# A nanobody against an Ancylomarina outer membrane protein

The target is an Ancylomarina outer membrane protein with a beta-barrel domain.

Target sequence: MNNLFKISLFILLLTLVANKGFSQTSLAYYNSSDSKIGLAHNFTPKLWGEARLSLTFKDLNTEFVLCYDALKLKDYNFYLGLGAQIRDESGLVIPIGVQVAPFEKFKNLSLQVELLPIFTDYDTMLQSSIGVRYTFGKK

Starting nanobody, numbered sequentially rather than by an antibody scheme: QVQLQESGGGLVQAGGSLRLSCKASGIILSVIRTTWYRQAPGKERELVALIGTKGKTDTVDSVKGRFTISRDNVQNTVYLEMNNLKPEDTAVYYCNAYDRSSNEEYWGQGTQVTVSS

Backbone model:
């Protein structure tokens, strides 16, 4: 049932994205010690959620975050968020990052750097990543 | 490279005490979960005690009150202090370090603990 639950949550997220007129949807790859694929949806121009799936063979785990673009400038934004990793020992996560769109002719593509503090009952940990993000439907 | 080196095992009479050490190189134990496991002959490896990065500890019920896990951040060493040892504590004891942030796991070579009647 755990796998069905994870699949059901992912399908529910996709359904919510499709159900309310288009806002930006994006797909990301995070390169880190625990690499991830993310599917994100902007609920507003500054508020976005992302479901992330770990690519690590050792454990299948998922991560759900809600992020806010706290400082949005022409070519970059600073975001921070709150979320959870769901795995054998679940934890609270606080994503902190910067996104840049470095190509004037291709605004669909952005790069990001993220620091991810993780808090569990026994541990406090920090992950860092470099990511690429493709935003669908961006003009 | 990461290495965990266990020491402090040996032969001891029932009721005696030992202190196991797990000294790490190539990794800092204050930022990683450290766990002692043991494996008796013909049995599966079992968790004995763990210490988290925040210093919170947990021990299995069968050794609670007798075994204490601790960490020395200066020496980069995790200890298992074993008191009131019993013959059923006889096993090879293994140090394990798990880094959730990198999803990497490291094992020591093991140290033999033998408790005679």
């Amino acid at each position: 049932m755990n796998n069905l639950f994870k699949i059901s949550l992912f399908i529910l997220l996709l359904t919510l994205v499709a159900n309310k007129g288009f806002s930006q949807t994006s797909l990301a790859y995070y390169n880190s010690s625990d690499s991830k694929i993310g599917l994100a949806h902007n609920f507003t121009p500054k508020l976005w959620g992302e479901a992330r799936l770990s690519l690590t063979f050792k454990d299948l785990n998922t991560e759900f975050v809600l992020c806010y673009d706290a400082l949005k400038l022409k070519d970059y934004n600073f975001y921070l968020g709150l979320g959870a990793q769901i795995r054998d020992e679940s934890g609270l996560v606080i994503p902190i990052g910067v996104q840049v769109a470095p190509f004037e002719k291709f605004k669909n593509l952005s790069l990001q750097v993220e620091l991810l503090p993780i808090f569990t009952d026994y541990d406090t940990m920090l992950q860092s990543s470099i990511g690429v993000r493709y935003t669908f439907g961006k003009k | 490279q990461v290495q965990l080196q266990e020491s402090g095992g040996g032969l001891v009479q029932a009721g005696g005490s030992l202190r196991l050490s797990c000294k790490a190189s190539g990794i800092i134990l204050s930022v990683i979960r450290t766990t002692w496991y043991r494996q008796a002959p013909g049995k599966e490896r079992e968790l004995v005690a763990l210490i988290g990065t925040k210093g919170k500890t947990d021990t299995v019920d069968s050794v609670k009150g007798r075994f204490t896990i601790s960490r020395d951040n200066v020496q980069n060493t995790v200890y298992l202090e074993m008191n009131n040892l019993k013959p059923e504590d006889t096993a090879v004891y293994y140090c394990n370090a798990y880094d959730r942030s990198s999803n990497e796991e490291y094992w020591g070579q093991g140290t033999q603990v033998t408790v005679s009647s």

All structures and outcomes here are computed predictions, and none has been checked by experiment.

Variant 1 is Asp58Ala + Arg100Lys, with the starting nanobody as the reference. Asp58, in CDR2, hydrogen-bonds to and rests against target Tyr122. Arg100, in CDR3, hydrogen-bonds to target Gln85 and the Glu89 backbone, and lies against Thr120, Met125 and the like-charged Arg87. It would seem that the pair leaves predicted affinity where it was, so the reference stays. Ala58 still touches Tyr122 without the hydrogen bond, while Lys100 keeps the Met125 contact and forms a salt bridge with Glu89. Gains and losses may cancel.

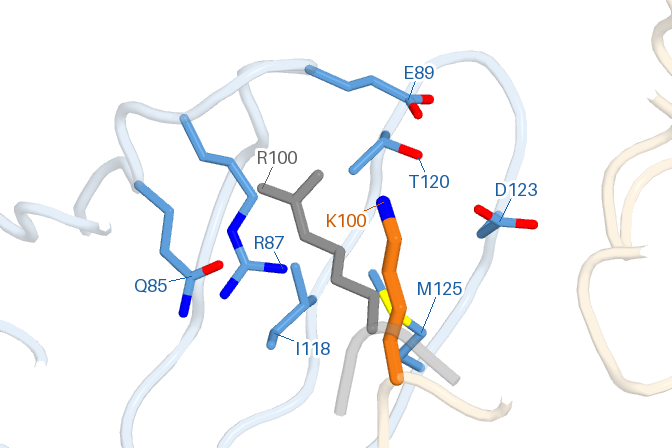
Arg100Lys near target Gln85, Arg87, Glu89 and Met125, with the old side chain gray, the new one orange and target residues blue. Only one of the repeated predictions is pictured each time, with dashes for its possible hydrogen bonds; a bond that most other predictions lack is treated as absent in the text.

Variant 2 is Lys56Tyr + Arg100Leu. Lys56, in CDR2, leans on target Tyr122, and Arg100 has polar contacts around target Gln85 and Glu89. What happens to predicted binding is that it drops sharply, and both mutations are discarded. No reliable bound structure emerges. Tyrosine might crowd Tyr122, or leucine might suit its charged surroundings poorly, but we cannot separate the effects.

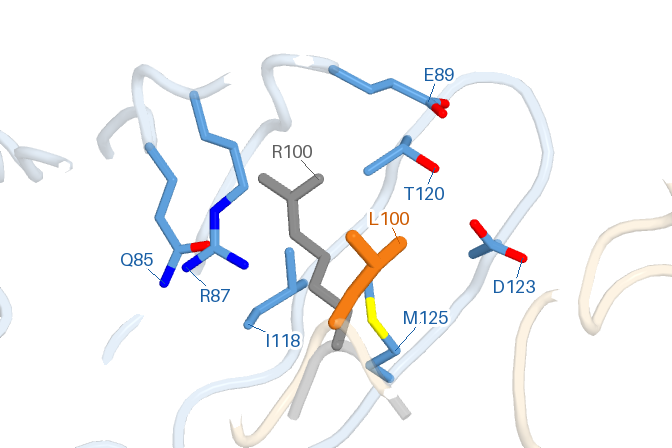
Arg100Leu near target Arg87, Glu89 and Met125.

Variant 3 is Thr53His. This CDR2 threonine pairs backbone to backbone with target Tyr122, nestles against Asp123, and hydrogen-bonds to Asp123 and the Thr124 backbone. Given Thr53His, the variant is expected to fall far short of the reference in binding. The model cannot place it with confidence. Where two backbones run this close, an imidazole ring may not fit.

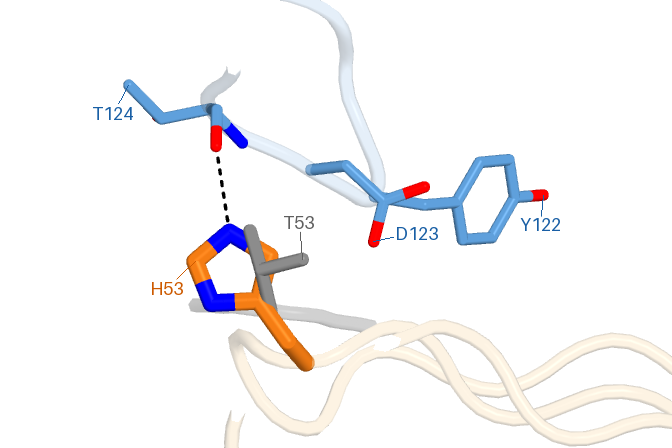
Thr53His beside target Tyr122, Asp123 and Thr124.

Variant 4 is Gly52Thr + Glu105Asp. Gly52, in CDR2, just brushes target Tyr122 and Asp123, and Glu105, in CDR3, grazes target Lys58. Honestly, this mutant looks like a large step backward in predicted binding. Its docking is uncertain. A branched side chain at 52 could obstruct the neighboring backbone pairing, although the shorter acid at 105 may also contribute.

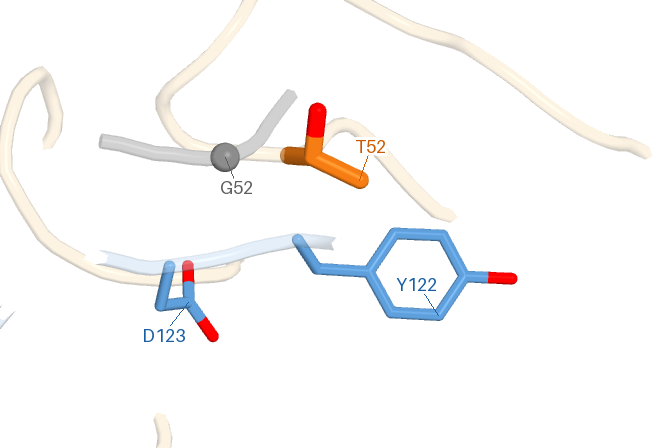
Gly52Thr beside target Tyr122 and Asp123.

Variant 5 is Gly52Ser + Ser101Arg. Gly52 skims target Tyr122 and Asp123, while Ser101, in CDR3, uses its backbone to hydrogen-bond to target Ser33 and Gln127 and also lies against the latter. It would seem that these mutations leave predicted affinity much lower, so neither is kept. There is no trustworthy complex to inspect. Both add bulk close to the target, and either could be responsible.

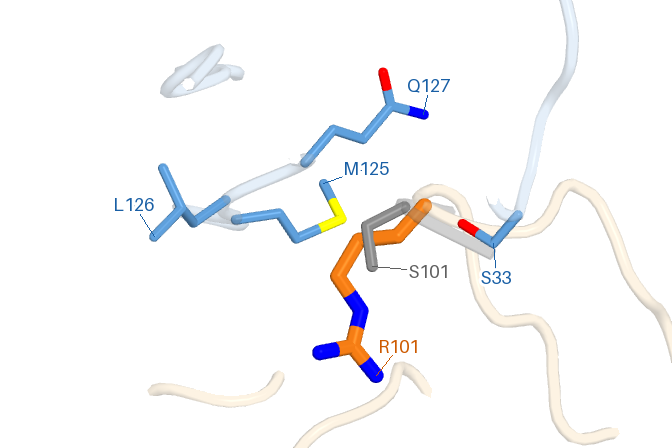
Ser101Arg near target Ser33, Leu126 and Gln127.

Variant 6 is Asp58Arg, reversing the charge of a residue that touches and hydrogen-bonds to target Tyr122. In the model, binding stays put, and so does the reference. Arg58 keeps the contact but loses the hydrogen bond, as alanine did. This suggests that neither that bond nor the negative charge matters much.

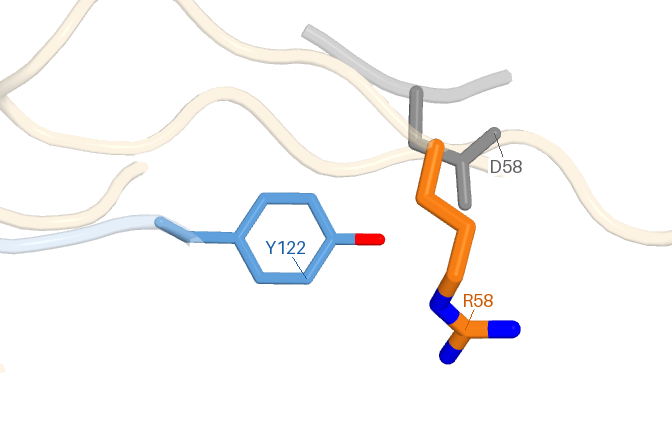
Asp58Arg beside target Tyr122.

Variant 7 is Arg33His + Thr53Asn. Arg33, in CDR1, forms salt bridges with target Glu89 and Asp123 and presses against Tyr122 and Asp123. Thr53 hydrogen-bonds along target residues 122 to 124. Given these mutations, the variant is expected to surpass the reference in binding, and it becomes the new reference. His33 gives up the salt bridges but keeps the packing and hydrogen-bonds to Asp123. Asn53, small and polar like threonine, preserves its predecessor's contacts. In CDR3, Arg100 leaves target Thr120, and its backbone takes over from Ser101 in bonding to target Gln127. A compact histidine may fit better beside Asp123, but neither mutation is tested alone, so the credit belongs to the pair.

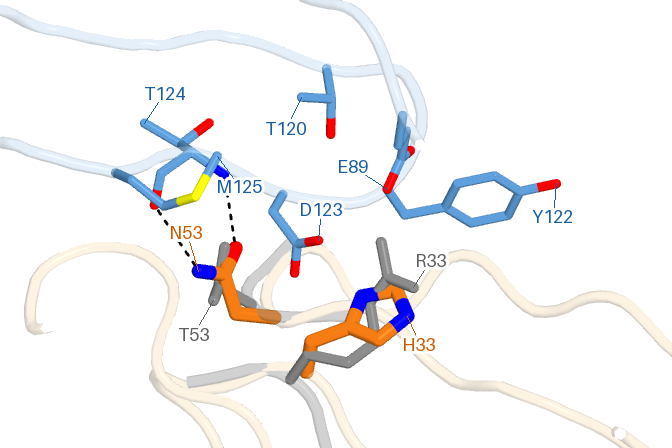
Arg33His + Thr53Asn near target Glu89, Tyr122, Asp123 and Thr124.

Variant 8 is Thr57Ser, at a CDR2 position that hardly reaches target Tyr122. Honestly, this mutant looks like a wash for predicted binding, and Thr57 stays. Serine is equally peripheral, so the missing methyl group probably matters little. Farther away, binder Asn103 gains a hydrogen bond to the target Ser33 backbone, while binder Glu105 loses a salt bridge that it makes with target Lys58 in the reference.

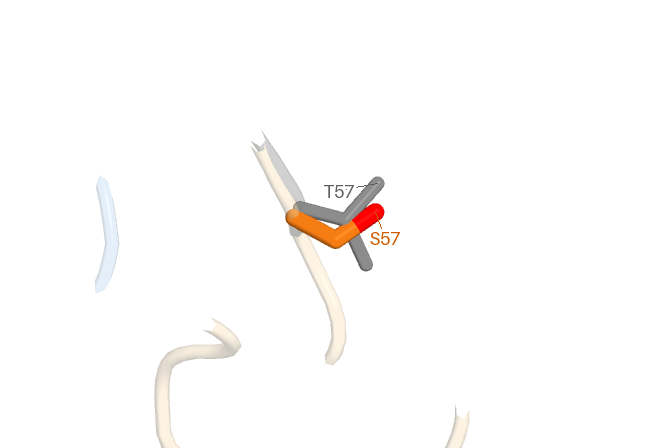
Thr57Ser, with no target residue close enough to be drawn.

Variant 9 is Leu50Val, shortening a CDR2 side chain that sits against target Tyr122. It would seem that computed affinity remains where it was, and the reference keeps leucine. Valine still reaches the tyrosine, so either aliphatic side chain appears to give it an adequate nonpolar surface.

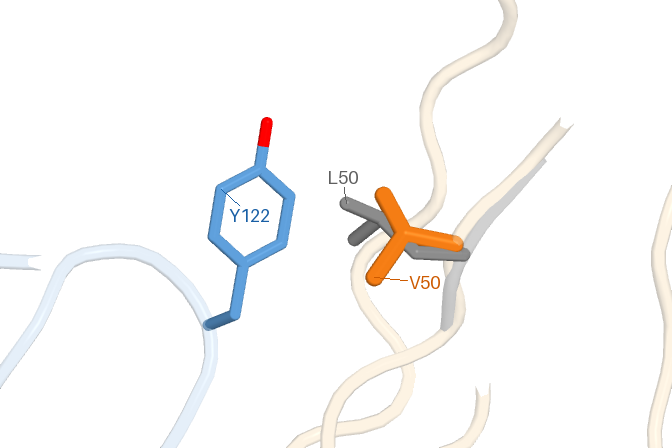
Leu50Val beside target Tyr122.

Variant 10 is Asn53Ile. Asn53 makes main-chain hydrogen bonds with target Tyr122 and Asp123, rests on Asp123, and also bonds to the Thr124 backbone. What happens to modelled binding is that it falls steeply. Ile53 retains the contacts with Tyr122 and Asp123 but loses the bond to Thr124, which a hydrocarbon side chain cannot make. Threonine is also branched and does make that bond, so lost polarity is a likelier cause than branching.

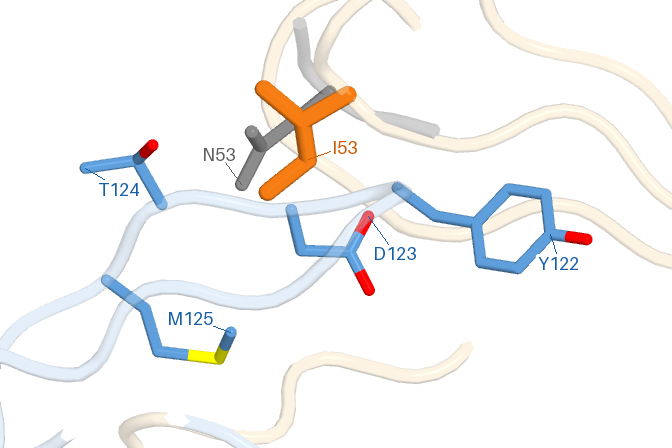
Asn53Ile near target Tyr122, Asp123, Thr124 and Met125.

Variant 11 is Gly52Leu, placing a large side chain where glycine only skims target Tyr122 and Asp123. Given Gly52Leu, the variant is expected to bind far more weakly than the reference. No convincing binding arrangement is found. This time the change at 52 stands alone, and it suggests that glycine's slight contact reflects a lack of room for a side chain.

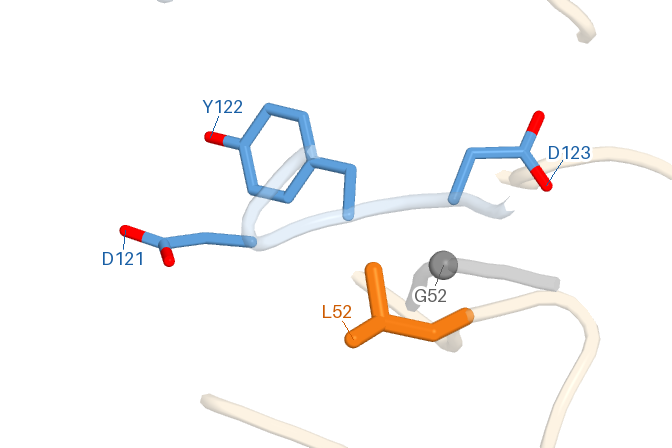
Gly52Leu near target Asp121, Tyr122 and Asp123.

Variant 12 is Arg100Gly. In the current reference, Arg100 lies on target Met125, sits close to the positively charged Arg87, and hydrogen-bonds through its backbone to Gln127. Honestly, this mutant looks like an improvement in predicted binding, and it becomes the reference. Gly100 loses the Met125 contact but keeps the Gln127 bond, and binder Asn103 gains a hydrogen bond to the target Ser33 backbone. Relief of repulsion from Arg87 is a plausible reason. Leucine also removed the charge in variant 2, to no avail, but it came with Lys56Tyr, and glycine's small size or flexibility may matter too.

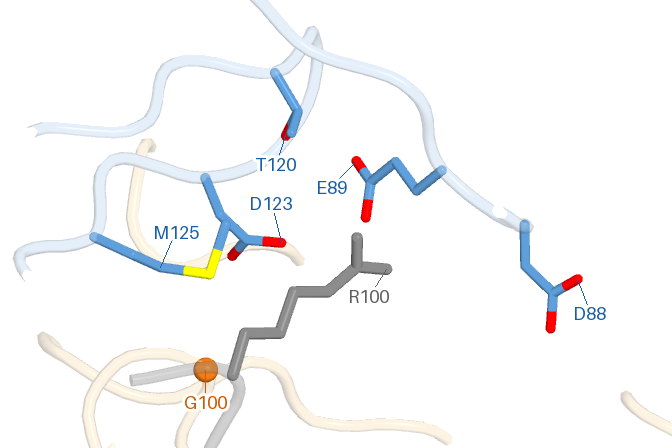
Arg100Gly near target Glu89, Thr120, Asp123 and Met125.

Variant 13 is Ile28Thr, at a CDR1 position with no lasting contact with the target. It would seem that the mutation leaves predicted affinity unchanged, and it is not carried forward. Threonine makes no consistent contact either, as we might expect outside the interface.

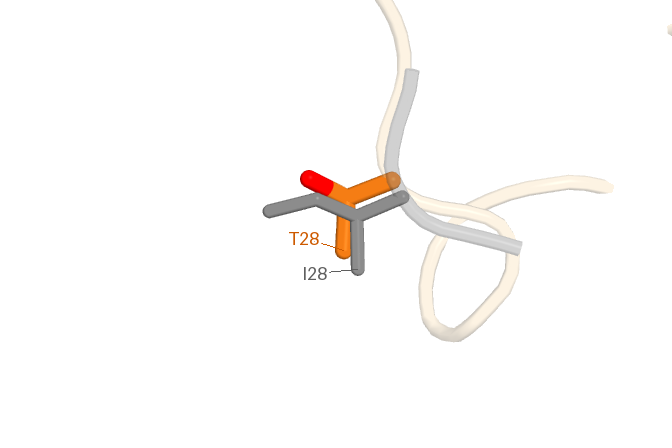
Ile28Thr, with no target residue near enough to be shown.

Variant 14 is Asn53Arg, replacing the asparagine that hydrogen-bonds along target Tyr122, Asp123 and Thr124. What happens to predicted binding is that it goes down a long way. The model gives no dependable placement. Although arginine could in principle pair with Asp123, it is probably too long for a site that accepts threonine and asparagine.

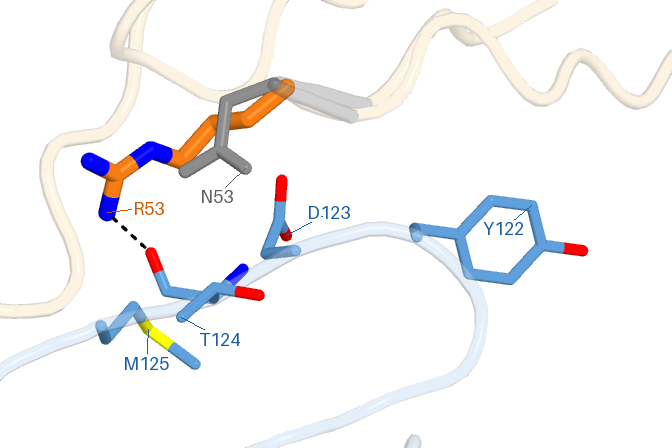
Asn53Arg near target Tyr122, Asp123, Thr124 and Met125.

Variant 15 is Ser102Tyr, at a CDR3 residue that only grazes target Ser33. Given Ser102Tyr, the variant is expected to roughly equal the reference in binding, and serine stays. The tyrosine makes similarly faint contact, so its ring apparently finds room but no useful surface.

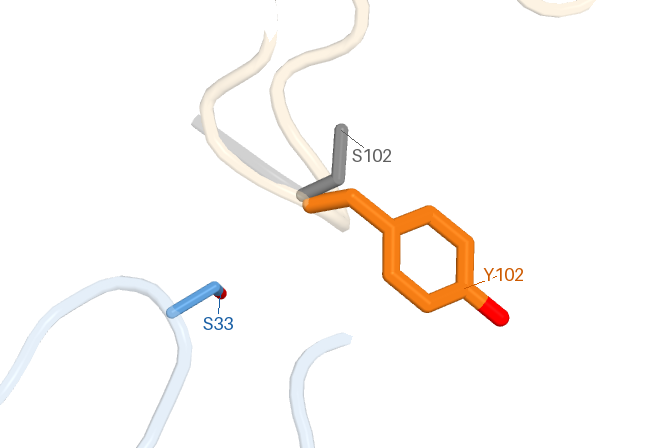
Ser102Tyr beside target Ser33.

Variant 16 is Asn53Tyr, which puts an aromatic ring where asparagine lies against target Asp123 and bonds to the Tyr122 and Thr124 backbones. Honestly, this mutant looks like a major step backward in computed binding. Its position on the target is unresolved. As with histidine and arginine, the ability to form hydrogen bonds seems insufficient when the side chain is large.

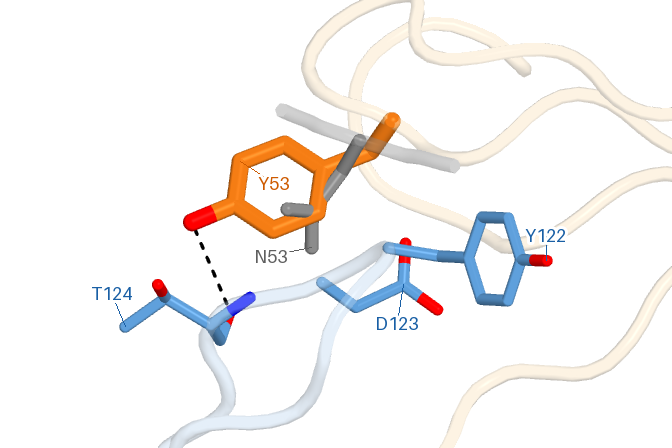
Asn53Tyr beside target Tyr122, Asp123 and Thr124.

Variant 17 is Gly52Ala, adding only a methyl group where glycine brushes target Tyr122 and Asp123. It would seem that this leaves predicted affinity far lower, and glycine is retained. Ala52 does pack against Tyr122, but binder Asn53 loses its backbone pairing with that residue, binder Asp58 no longer rests on it, and binder Lys54 loses a hydrogen bond to the target Asp121 backbone. New contacts from binder Ser101 and Asn103 to target Leu126 and Phe57, respectively, do not compensate. Even a methyl seems to displace CDR2, which fits the results with serine, threonine and leucine.

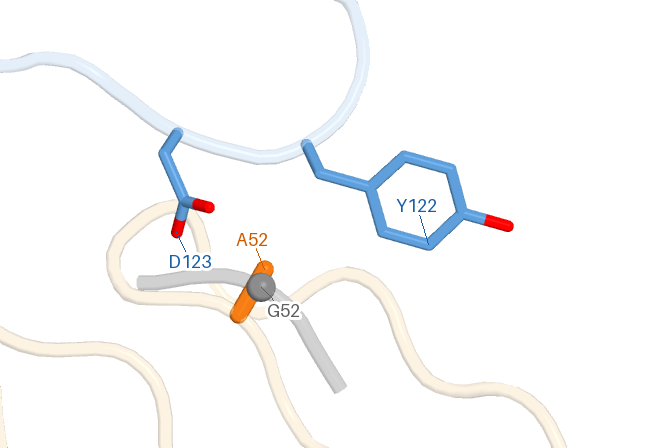
Gly52Ala beside target Tyr122 and Asp123.

The best design overall is variant 12, carrying Arg33His + Thr53Asn + Arg100Gly. It is predicted to bind far better than the starting nanobody, although its modelled interface is only moderately certain.

Final sequence: QVQLQESGGGLVQAGGSLRLSCKASGIILSVIHTTWYRQAPGKERELVALIGNKGKTDTVDSVKGRFTISRDNVQNTVYLEMNNLKPEDTAVYYCNAYDGSSNEEYWGQGTQVTVSS

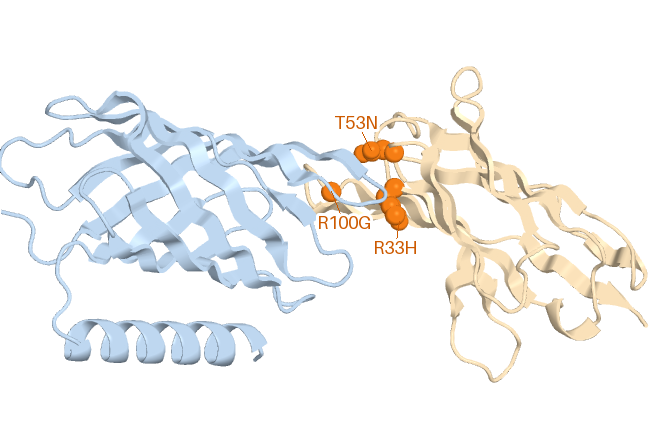
The final complex, with the target pale blue, the binder pale orange and the side chains that differ from the start as orange spheres.

The predictions favor a binder whose CDR2 lies tightly along target residues 120 to 124, where a loop runs into a strand. Binder Asn53 and Lys54 pair with the backbone of target Tyr122, while binder His33, Leu50, Lys56 and Asp58 surround that residue. This arrangement appears to need glycine at 52 and a small polar residue, asparagine or threonine, at 53. Histidine at 33 is favored in combination with Asn53. Position 50 accepts leucine or valine, and 58 tolerates either charge, while the changes tried at 28, 57 and 102 make little difference.

In CDR3, the predictions favor glycine over arginine at 100, with binder residues 100, 101 and 103 hydrogen-bonding to target Gln127, Leu126 and Ser33, and binder Glu105 pairing with target Lys58. They argue against any side chain at 52 and against large or nonpolar residues at 53. Lys56Tyr, Arg100Leu, Ser101Arg and Glu105Asp deserve caution, but each appears only alongside another mutation, so its own effect is unknown.